Shaping a minibinder against a bacterial DUF6883 domain-containing protein

A phenylalanine on a loop is the landmark of this site on the target, a bacterial DUF6883 domain-containing protein. Nearby strands present a second phenylalanine and two arginines, and a helix adds a pair of lysines.

The target sequence is: MKLPNYEQVIVPQKKITAYLLSLTHPDGKSKAKFFLKFGFTVDNWKIMATAFINHAADHELAKIEPSPFGTRYVIEGELITPDGRNPAVRSVWFIATGDDTPRLVSAYPLE

The starting binder, a 79-residue helical miniprotein, is: SREERKERLRRIIERLRSMDNEDARAVANLLSAFLRALEAGDPSVDFSLPIDLLAYVEADNPEVSRLADEAVEVMRRLV

This is the structural model for those sequences.
Amino acid sequence: MKLPNYEQVIVPQKKITAYLLSLTHPDGKSKAKFFLKFGFTVDNWKIMATAFINHAADHELAKIEPSPFGTRYVIEGELITPDGRNPAVRSVWFIATGDDTPRLVSAYPLE
Amino acid sequence: SREERKERLRRIIERLRSMDNEDARAVANLLSAFLRALEAGDPSVDFSLPIDLLAYVEADNPEVSRLADEAVEVMRRLV
């Protein structure tokens, strides 16, 4: 089973540039060290957005977590990276109550 | 105070609903759900999720973005 409406996902630019690739974000800097190491850059953030779009399209759901605000979806599998090492990554998506569009919340290595 | 913070969120919701804007309505709906869950007092609810969604909202109308940012600051002080 795949992420519902995976063809319409949104990866916010700020989630990439200000969180997942930010070495100064207190909660995101360890993630940034990882993703930068595999070849993603702030200047080419759209490449990273495409990688997460493909991550959602290419892999099945690992977990579904409902909440009063909507439903959290967890996907696990290889992320296509610029350096071609394609590490196993967990991506976390959310569909808010009353909305159909999944939005990227976070991502991090499976190890 | 806690009650003043809740009232500030209610004013933000009211302002957003008055804007006749799709993004504003979505933010207002999320804030309303946050307040309902907060008042229900269920300790198992993860309040970090709605805060994260608003912190990274991308709205074309700068007033919606500003109100979302203000709401995030208030929400963080309530949880």

All structures and binding outcomes here come from a predictive model and are not measurements.

At the start, the binder's Leu30, Ala33, Ala37, Val45, Phe47 and Pro50 surround the landmark, target Phe69. The binder's third helix runs past target Phe94 toward Lys14 and Lys15, and the loop after it meets target Pro12 and Gln13. Each round mutates the running best binder and is compared with it.

Round 1 changes leucine 49 to histidine in the third helix, where the leucine rests against target Phe94. The variant underperforms in silico and is dropped. The model cannot place it on the target with confidence, so there are no contacts to explain the loss.

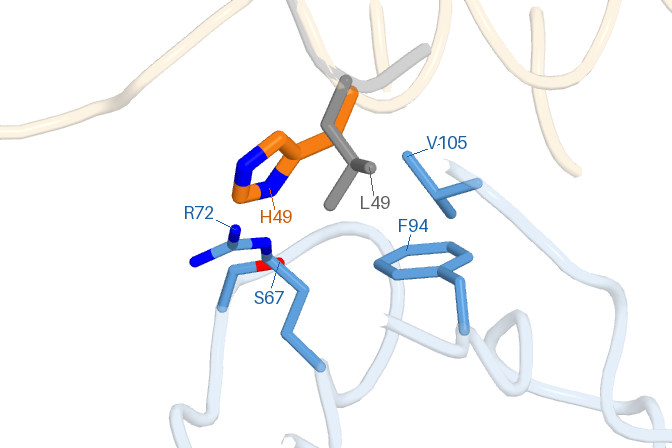
Leucine 49 to histidine near target Ser67, Arg72 and Phe94, with the old side chain gray, the new one orange and target residues blue. Dashes in these pictures mark polar contacts in a single prediction; the text goes by what most predictions agree on, which may be fewer bonds.

Round 2 changes glutamate 22 to arginine and leucine 49 to glutamate. Binder Glu22, in the second helix, has no steady partner, while Leu49 touches target Phe94. The pair is predicted to strengthen binding and becomes the running best. Glu49 still meets target Phe94, and adds a hydrogen bond to target Ser67 and a salt bridge with target Arg72. Binder Arg22 only grazes target Thr101. Glutamate probably suits this mixed surface because its carbon stem can pack while its charged tip pairs, though this round cannot divide the credit.

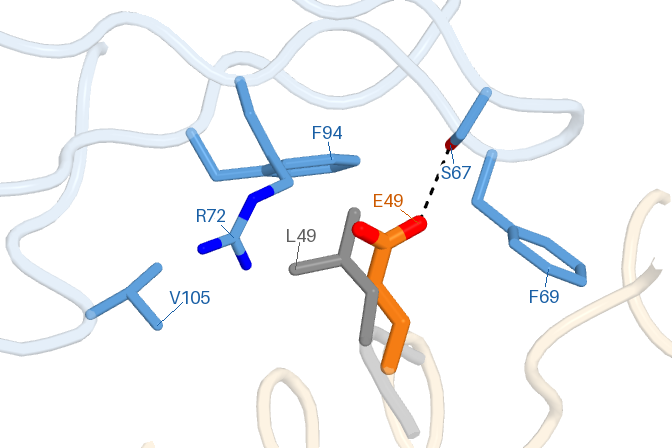
Leucine 49 to glutamate among target Ser67, Phe69, Arg72 and Phe94.

Round 3 changes proline 50 to leucine, at a third-helix contact with target Phe69. It comes out behind in the prediction, so proline stays. Leucine also touches that ring, and neighbors gain contacts, but binder Glu49 loses its hydrogen bond to target Ser67. The larger side chain may shift how the helix sits.

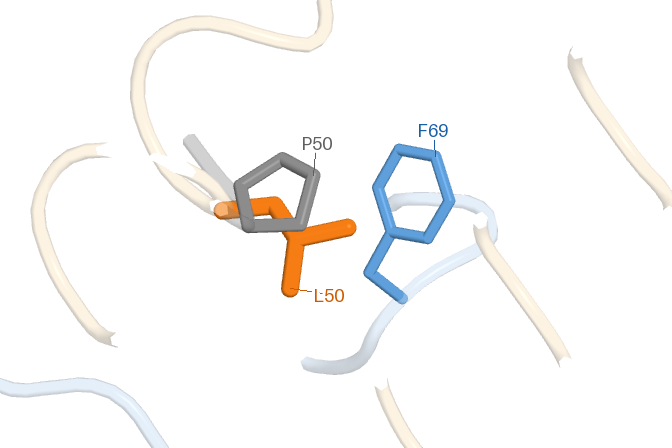
Proline 50 to leucine beside target Phe69.

Round 4 changes valine 57 to methionine and glutamate 58 to aspartate, in the loop after the third helix. The valine brushes target Arg103; the glutamate lies against target Pro12 and Gln13 and hydrogen bonds to the backbone of Gln13 and Lys14. The variant outperforms in silico, and both mutations carry forward. Met57 lies along target Arg103 and forms a backbone hydrogen bond with it, while Asp58 keeps the Pro12 contact and Gln13 bond. Elsewhere, binder Leu30 reaches target Ala96 and binder Tyr56 bonds to target His25. A better seated loop is a plausible reason, but neither mutation is tested alone.

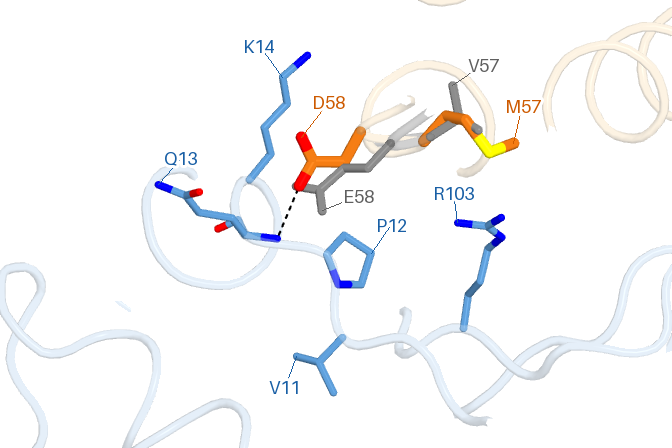
Valine 57 to methionine and glutamate 58 to aspartate, with target Pro12, Gln13, Lys14 and Arg103.

Round 5 changes glutamate 14 to arginine in the binder's first helix, at a position with no lasting target contact. Predicted binding is about the same, and the mutation is not kept. Arginine finds no partner either, which probably explains why reversing the charge matters so little.

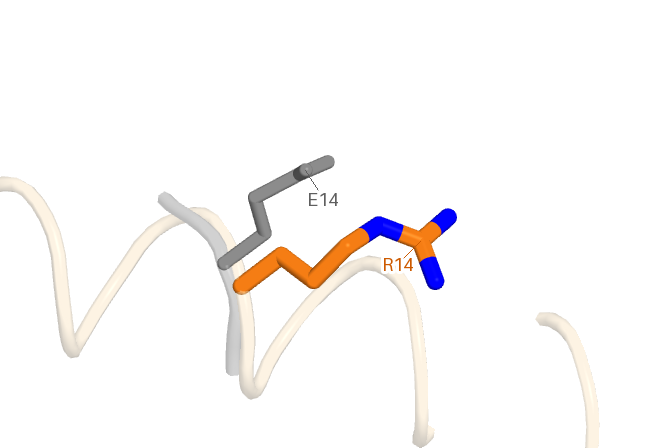
Glutamate 14 to arginine, with no target residue close enough to draw.

Round 6 changes glutamate 49 to lysine. The glutamate bonds to target Ser67, pairs with Arg72 and touches Phe69 and Phe94. The mutation is predicted to weaken binding and is discarded. Lysine loses those contacts and puts a positive charge beside target Arg72, so repulsion likely replaces attraction.

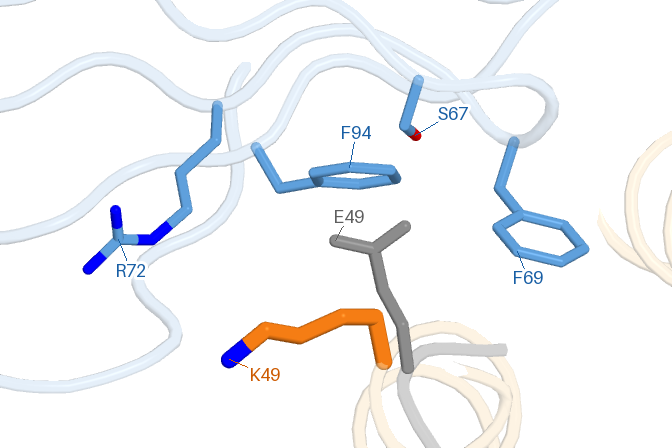
Glutamate 49 to lysine near target Ser67, Phe69, Arg72 and Phe94.

Round 7 changes asparagine 29 to tyrosine and aspartate 58 to leucine. The asparagine, in the second helix, skims target Thr97 and Gly98; the aspartate touches target Pro12 and bonds to the Gln13 backbone. This variant comes out far behind in the prediction and is dropped. Tyr29 rests on target Gly98, and Leu58 still meets Pro12, but its side chain cannot hydrogen bond. Losing that polar anchor is a likely cost, although the tyrosine could contribute.

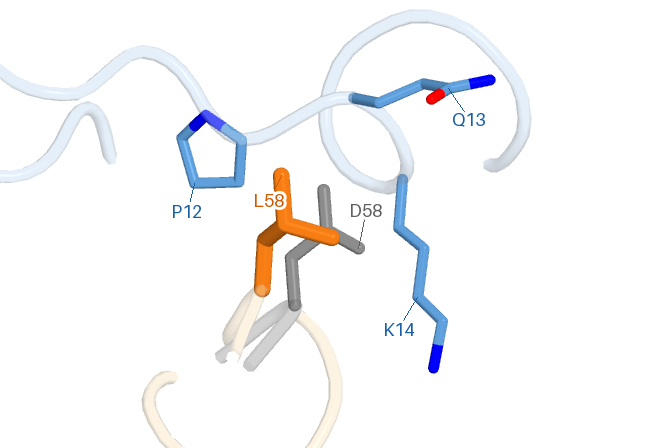
Aspartate 58 to leucine beside target Pro12, Gln13 and Lys14.

Round 8 changes leucine 53 to alanine and tyrosine 56 to arginine, both in the third helix. The leucine contacts target Phe94, while the tyrosine lies against target Lys14, Lys15 and Tyr19 and bonds to His25. The pair underperforms in silico by a wide margin and is rejected. No reliable arrangement of the complex emerges. Alanine removes hydrophobic bulk and arginine brings positive charge toward lysines, so either could be responsible.

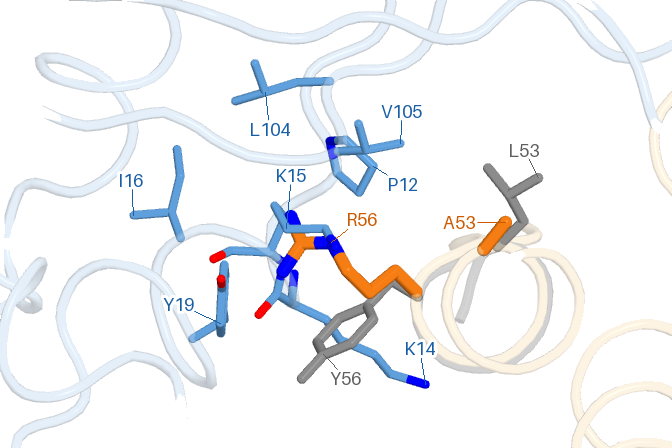
Leucine 53 to alanine and tyrosine 56 to arginine, laid onto the earlier design's pose near target Lys14, Lys15, Tyr19 and Val105.

Round 9 changes glutamate 73 to alanine in the fourth helix, where the glutamate has no regular target partner. The prediction is essentially level, and the running best stands. Alanine makes no steady contact either, as expected outside the interface.

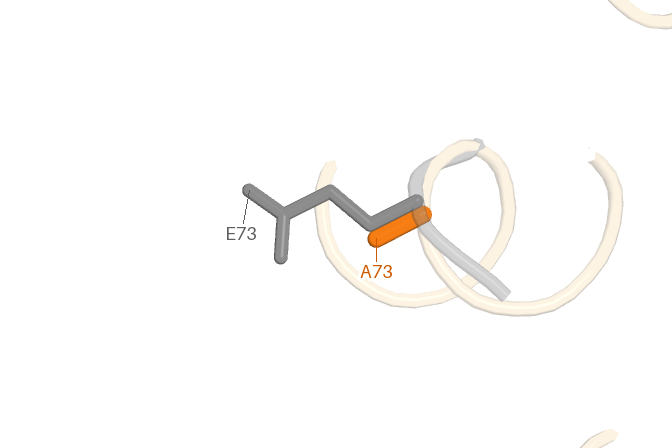
Glutamate 73 to alanine, with no target residue near enough to show.

Round 10 changes leucine 53 to phenylalanine, at its contact with target Phe94. The mutation comes out ahead in the prediction and joins the running best. The new ring touches both Phe94 and Arg103 of the target, although binder Leu30, Val45 and Glu49 give up some packing. A broad aromatic face plausibly suits a spot between another ring and an arginine.

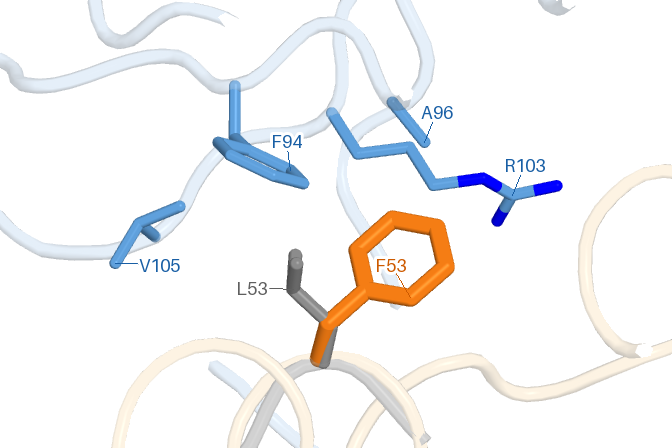
Leucine 53 to phenylalanine among target Phe94, Ala96, Arg103 and Val105.

Round 11 changes arginine 22 to glutamate and valine 45 to leucine. By now the arginine forms a salt bridge with target Asp100 and a hydrogen bond to Thr101; the valine, in a binder loop, touches target Phe69. Together the mutations are predicted to weaken binding, and neither is kept. Glu22 has no steady partner, and Leu45 meets target Pro68 instead of Phe69. Either the lost charge pair or the displaced packing could account for this.

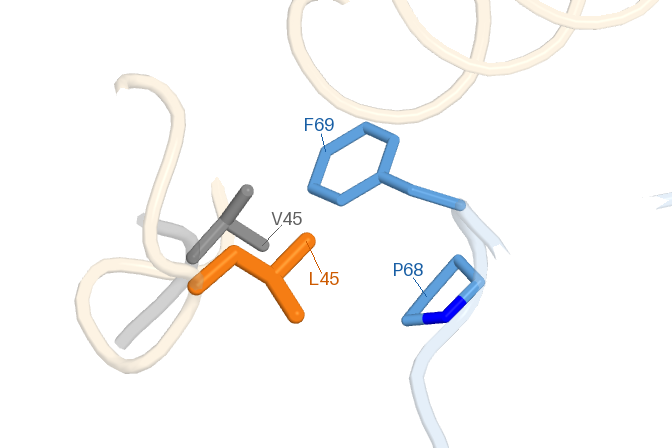
Valine 45 to leucine beside target Pro68 and Phe69.

Round 12 changes asparagine 29 to tyrosine and leucine 30 to isoleucine. The asparagine lightly touches target Thr97 and Gly98, and the leucine sits against target Phe69. The variant roughly ties in silico and is set aside. Tyr29 again meets target Gly98, while Ile30 touches target Phe69 and Ala96. Added contacts evidently need not help. Since tyrosine seems tolerated here, suspicion for round 7 falls mainly on binder Leu58.

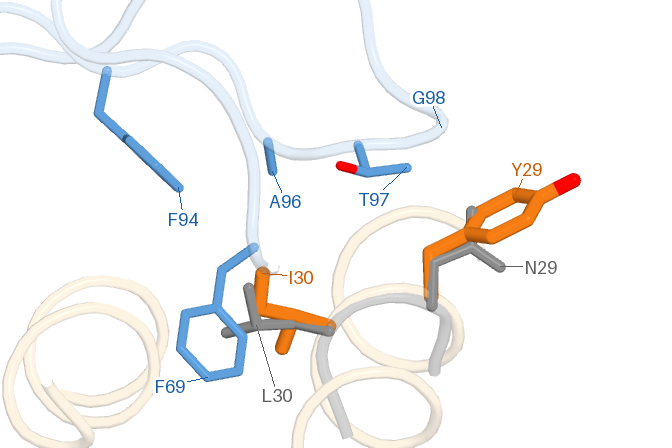
Asparagine 29 to tyrosine and leucine 30 to isoleucine, with target Phe69, Ala96, Thr97 and Gly98.

Round 13 changes alanine 37 to valine and aspartate 58 to arginine. The alanine, in the second helix, contacts target Phe69; the aspartate holds target Pro12 and the Gln13 backbone. The pair underperforms in silico and is dropped. Val37 reaches target Pro68 as well as Phe69, but Arg58 has no stable contact, and binder Met57 loses its backbone bond with target Arg103. The loop seems to loosen without its acidic anchor, perhaps also because arginine is unwelcome near target Lys14.

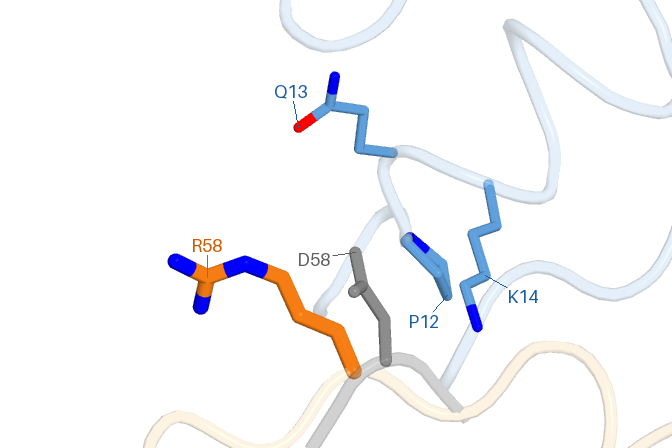
Aspartate 58 to arginine near target Pro12, Gln13 and Lys14.

Round 14 changes glutamate 49 to leucine and aspartate 52 to asparagine in the third helix. The glutamate bonds to target Ser67 and touches Phe94; the aspartate forms a salt bridge with target Lys15. The prediction puts this variant behind, so both acids stay. Leu49 lies against target Arg72 and Phe94 without the hydrogen bond, and Asn52 has no steady partner. Either lost polar interaction might matter.

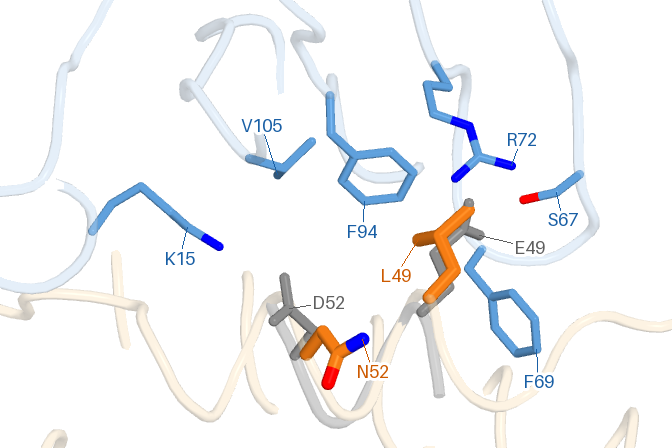
Glutamate 49 to leucine and aspartate 52 to asparagine, with target Lys15, Ser67, Arg72 and Phe94.

Round 15 changes only aspartate 52 to asparagine, at the salt bridge with target Lys15. Predicted binding hardly moves, and the running best is retained. The bridge disappears again, so it appears dispensable, perhaps because water competes well for these charges. This points to the loss of binder Glu49 as the main cost in round 14.

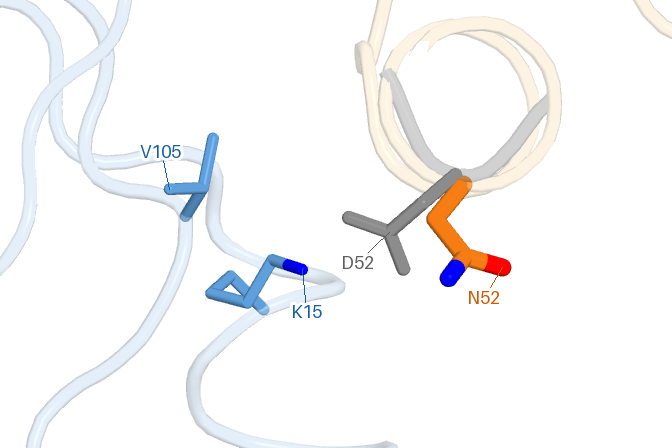
Aspartate 52 to asparagine near target Lys15 and Val105.

Round 16 changes arginine 22 to glutamate and alanine 37 to leucine. The arginine engages target Asp100 and Thr101, and the alanine touches target Phe69. The variant comes out about even in the prediction and is not adopted. Glu22 sits near the like charge of target Asp100, binder Met57 loses its backbone bond, and Leu37 covers target Pro68 and Phe69. Extra packing may offset the losses, or Arg22 may matter less than its contacts suggest.

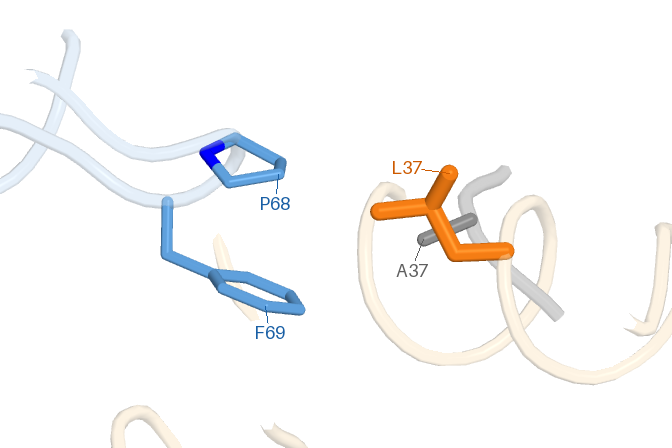
Alanine 37 to leucine beside target Pro68 and Phe69.

Round 17 changes alanine 26 to isoleucine in the second helix, where the alanine touches target Asp99. The mutation is predicted to strengthen binding and is kept. Isoleucine has the same partner, and binder Glu49 gains packing against target Arg72. The larger side chain may fill spare room, though the contacts alone do not settle the reason.

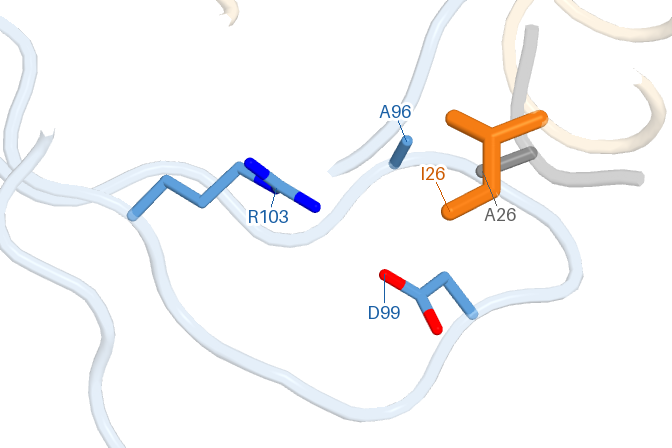
Alanine 26 to isoleucine among target Ala96, Asp99 and Arg103.

This design is the overall best, far ahead of the start in the prediction and with a confidently modelled interface. It carries six new residues: Arg22, Ile26, Glu49, Phe53, Met57 and Asp58.

Its sequence is: SREERKERLRRIIERLRSMDNRDARIVANLLSAFLRALEAGDPSVDFSEPIDFLAYMDADNPEVSRLADEAVEVMRRLV

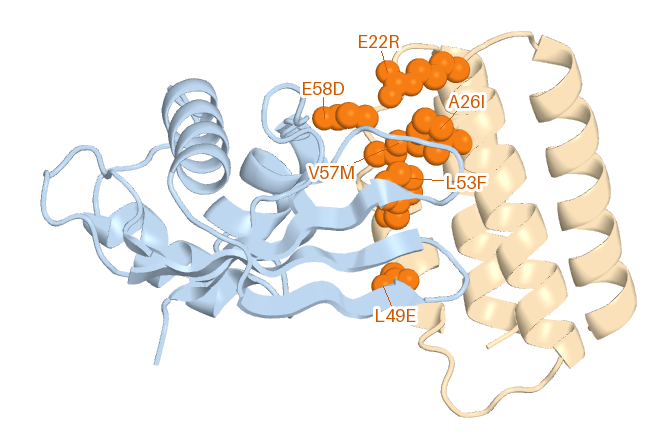
The whole final complex, with the target pale blue, the binder pale orange and side chains that differ from the start as orange spheres.

For this target, the predictions favor a nonpolar cradle around its Phe69, built from binder positions 30, 33, 37, 45, 47 and 50, with proline preferred to leucine at 50. They favor glutamate at binder position 49 to meet target Ser67, Arg72 and Phe94, an aromatic ring at 53 against target Phe94 and Arg103, and isoleucine over alanine at 26 beside target Asp99.

On the less direct evidence of paired mutations, they favor binder Tyr56 against the target's lysine-bearing helix, an acid at 58 to bond with the backbone of target Gln13 and Lys14, and binder Met57 along target Arg103. Binder Arg22 pairs with target Asp99 and Asp100 in the final model, but its own value remains uncertain.

The predictions argue against histidine, lysine or a return to leucine at binder position 49, against leucine or arginine at 58, and against shrinking 53 while making 56 positive. They are largely indifferent to the mutations tried at binder positions 14, 52 and 73. Overall they favor snug packing on the target's two phenylalanines, flanked by acidic side chains placed where the target offers hydrogen bonds.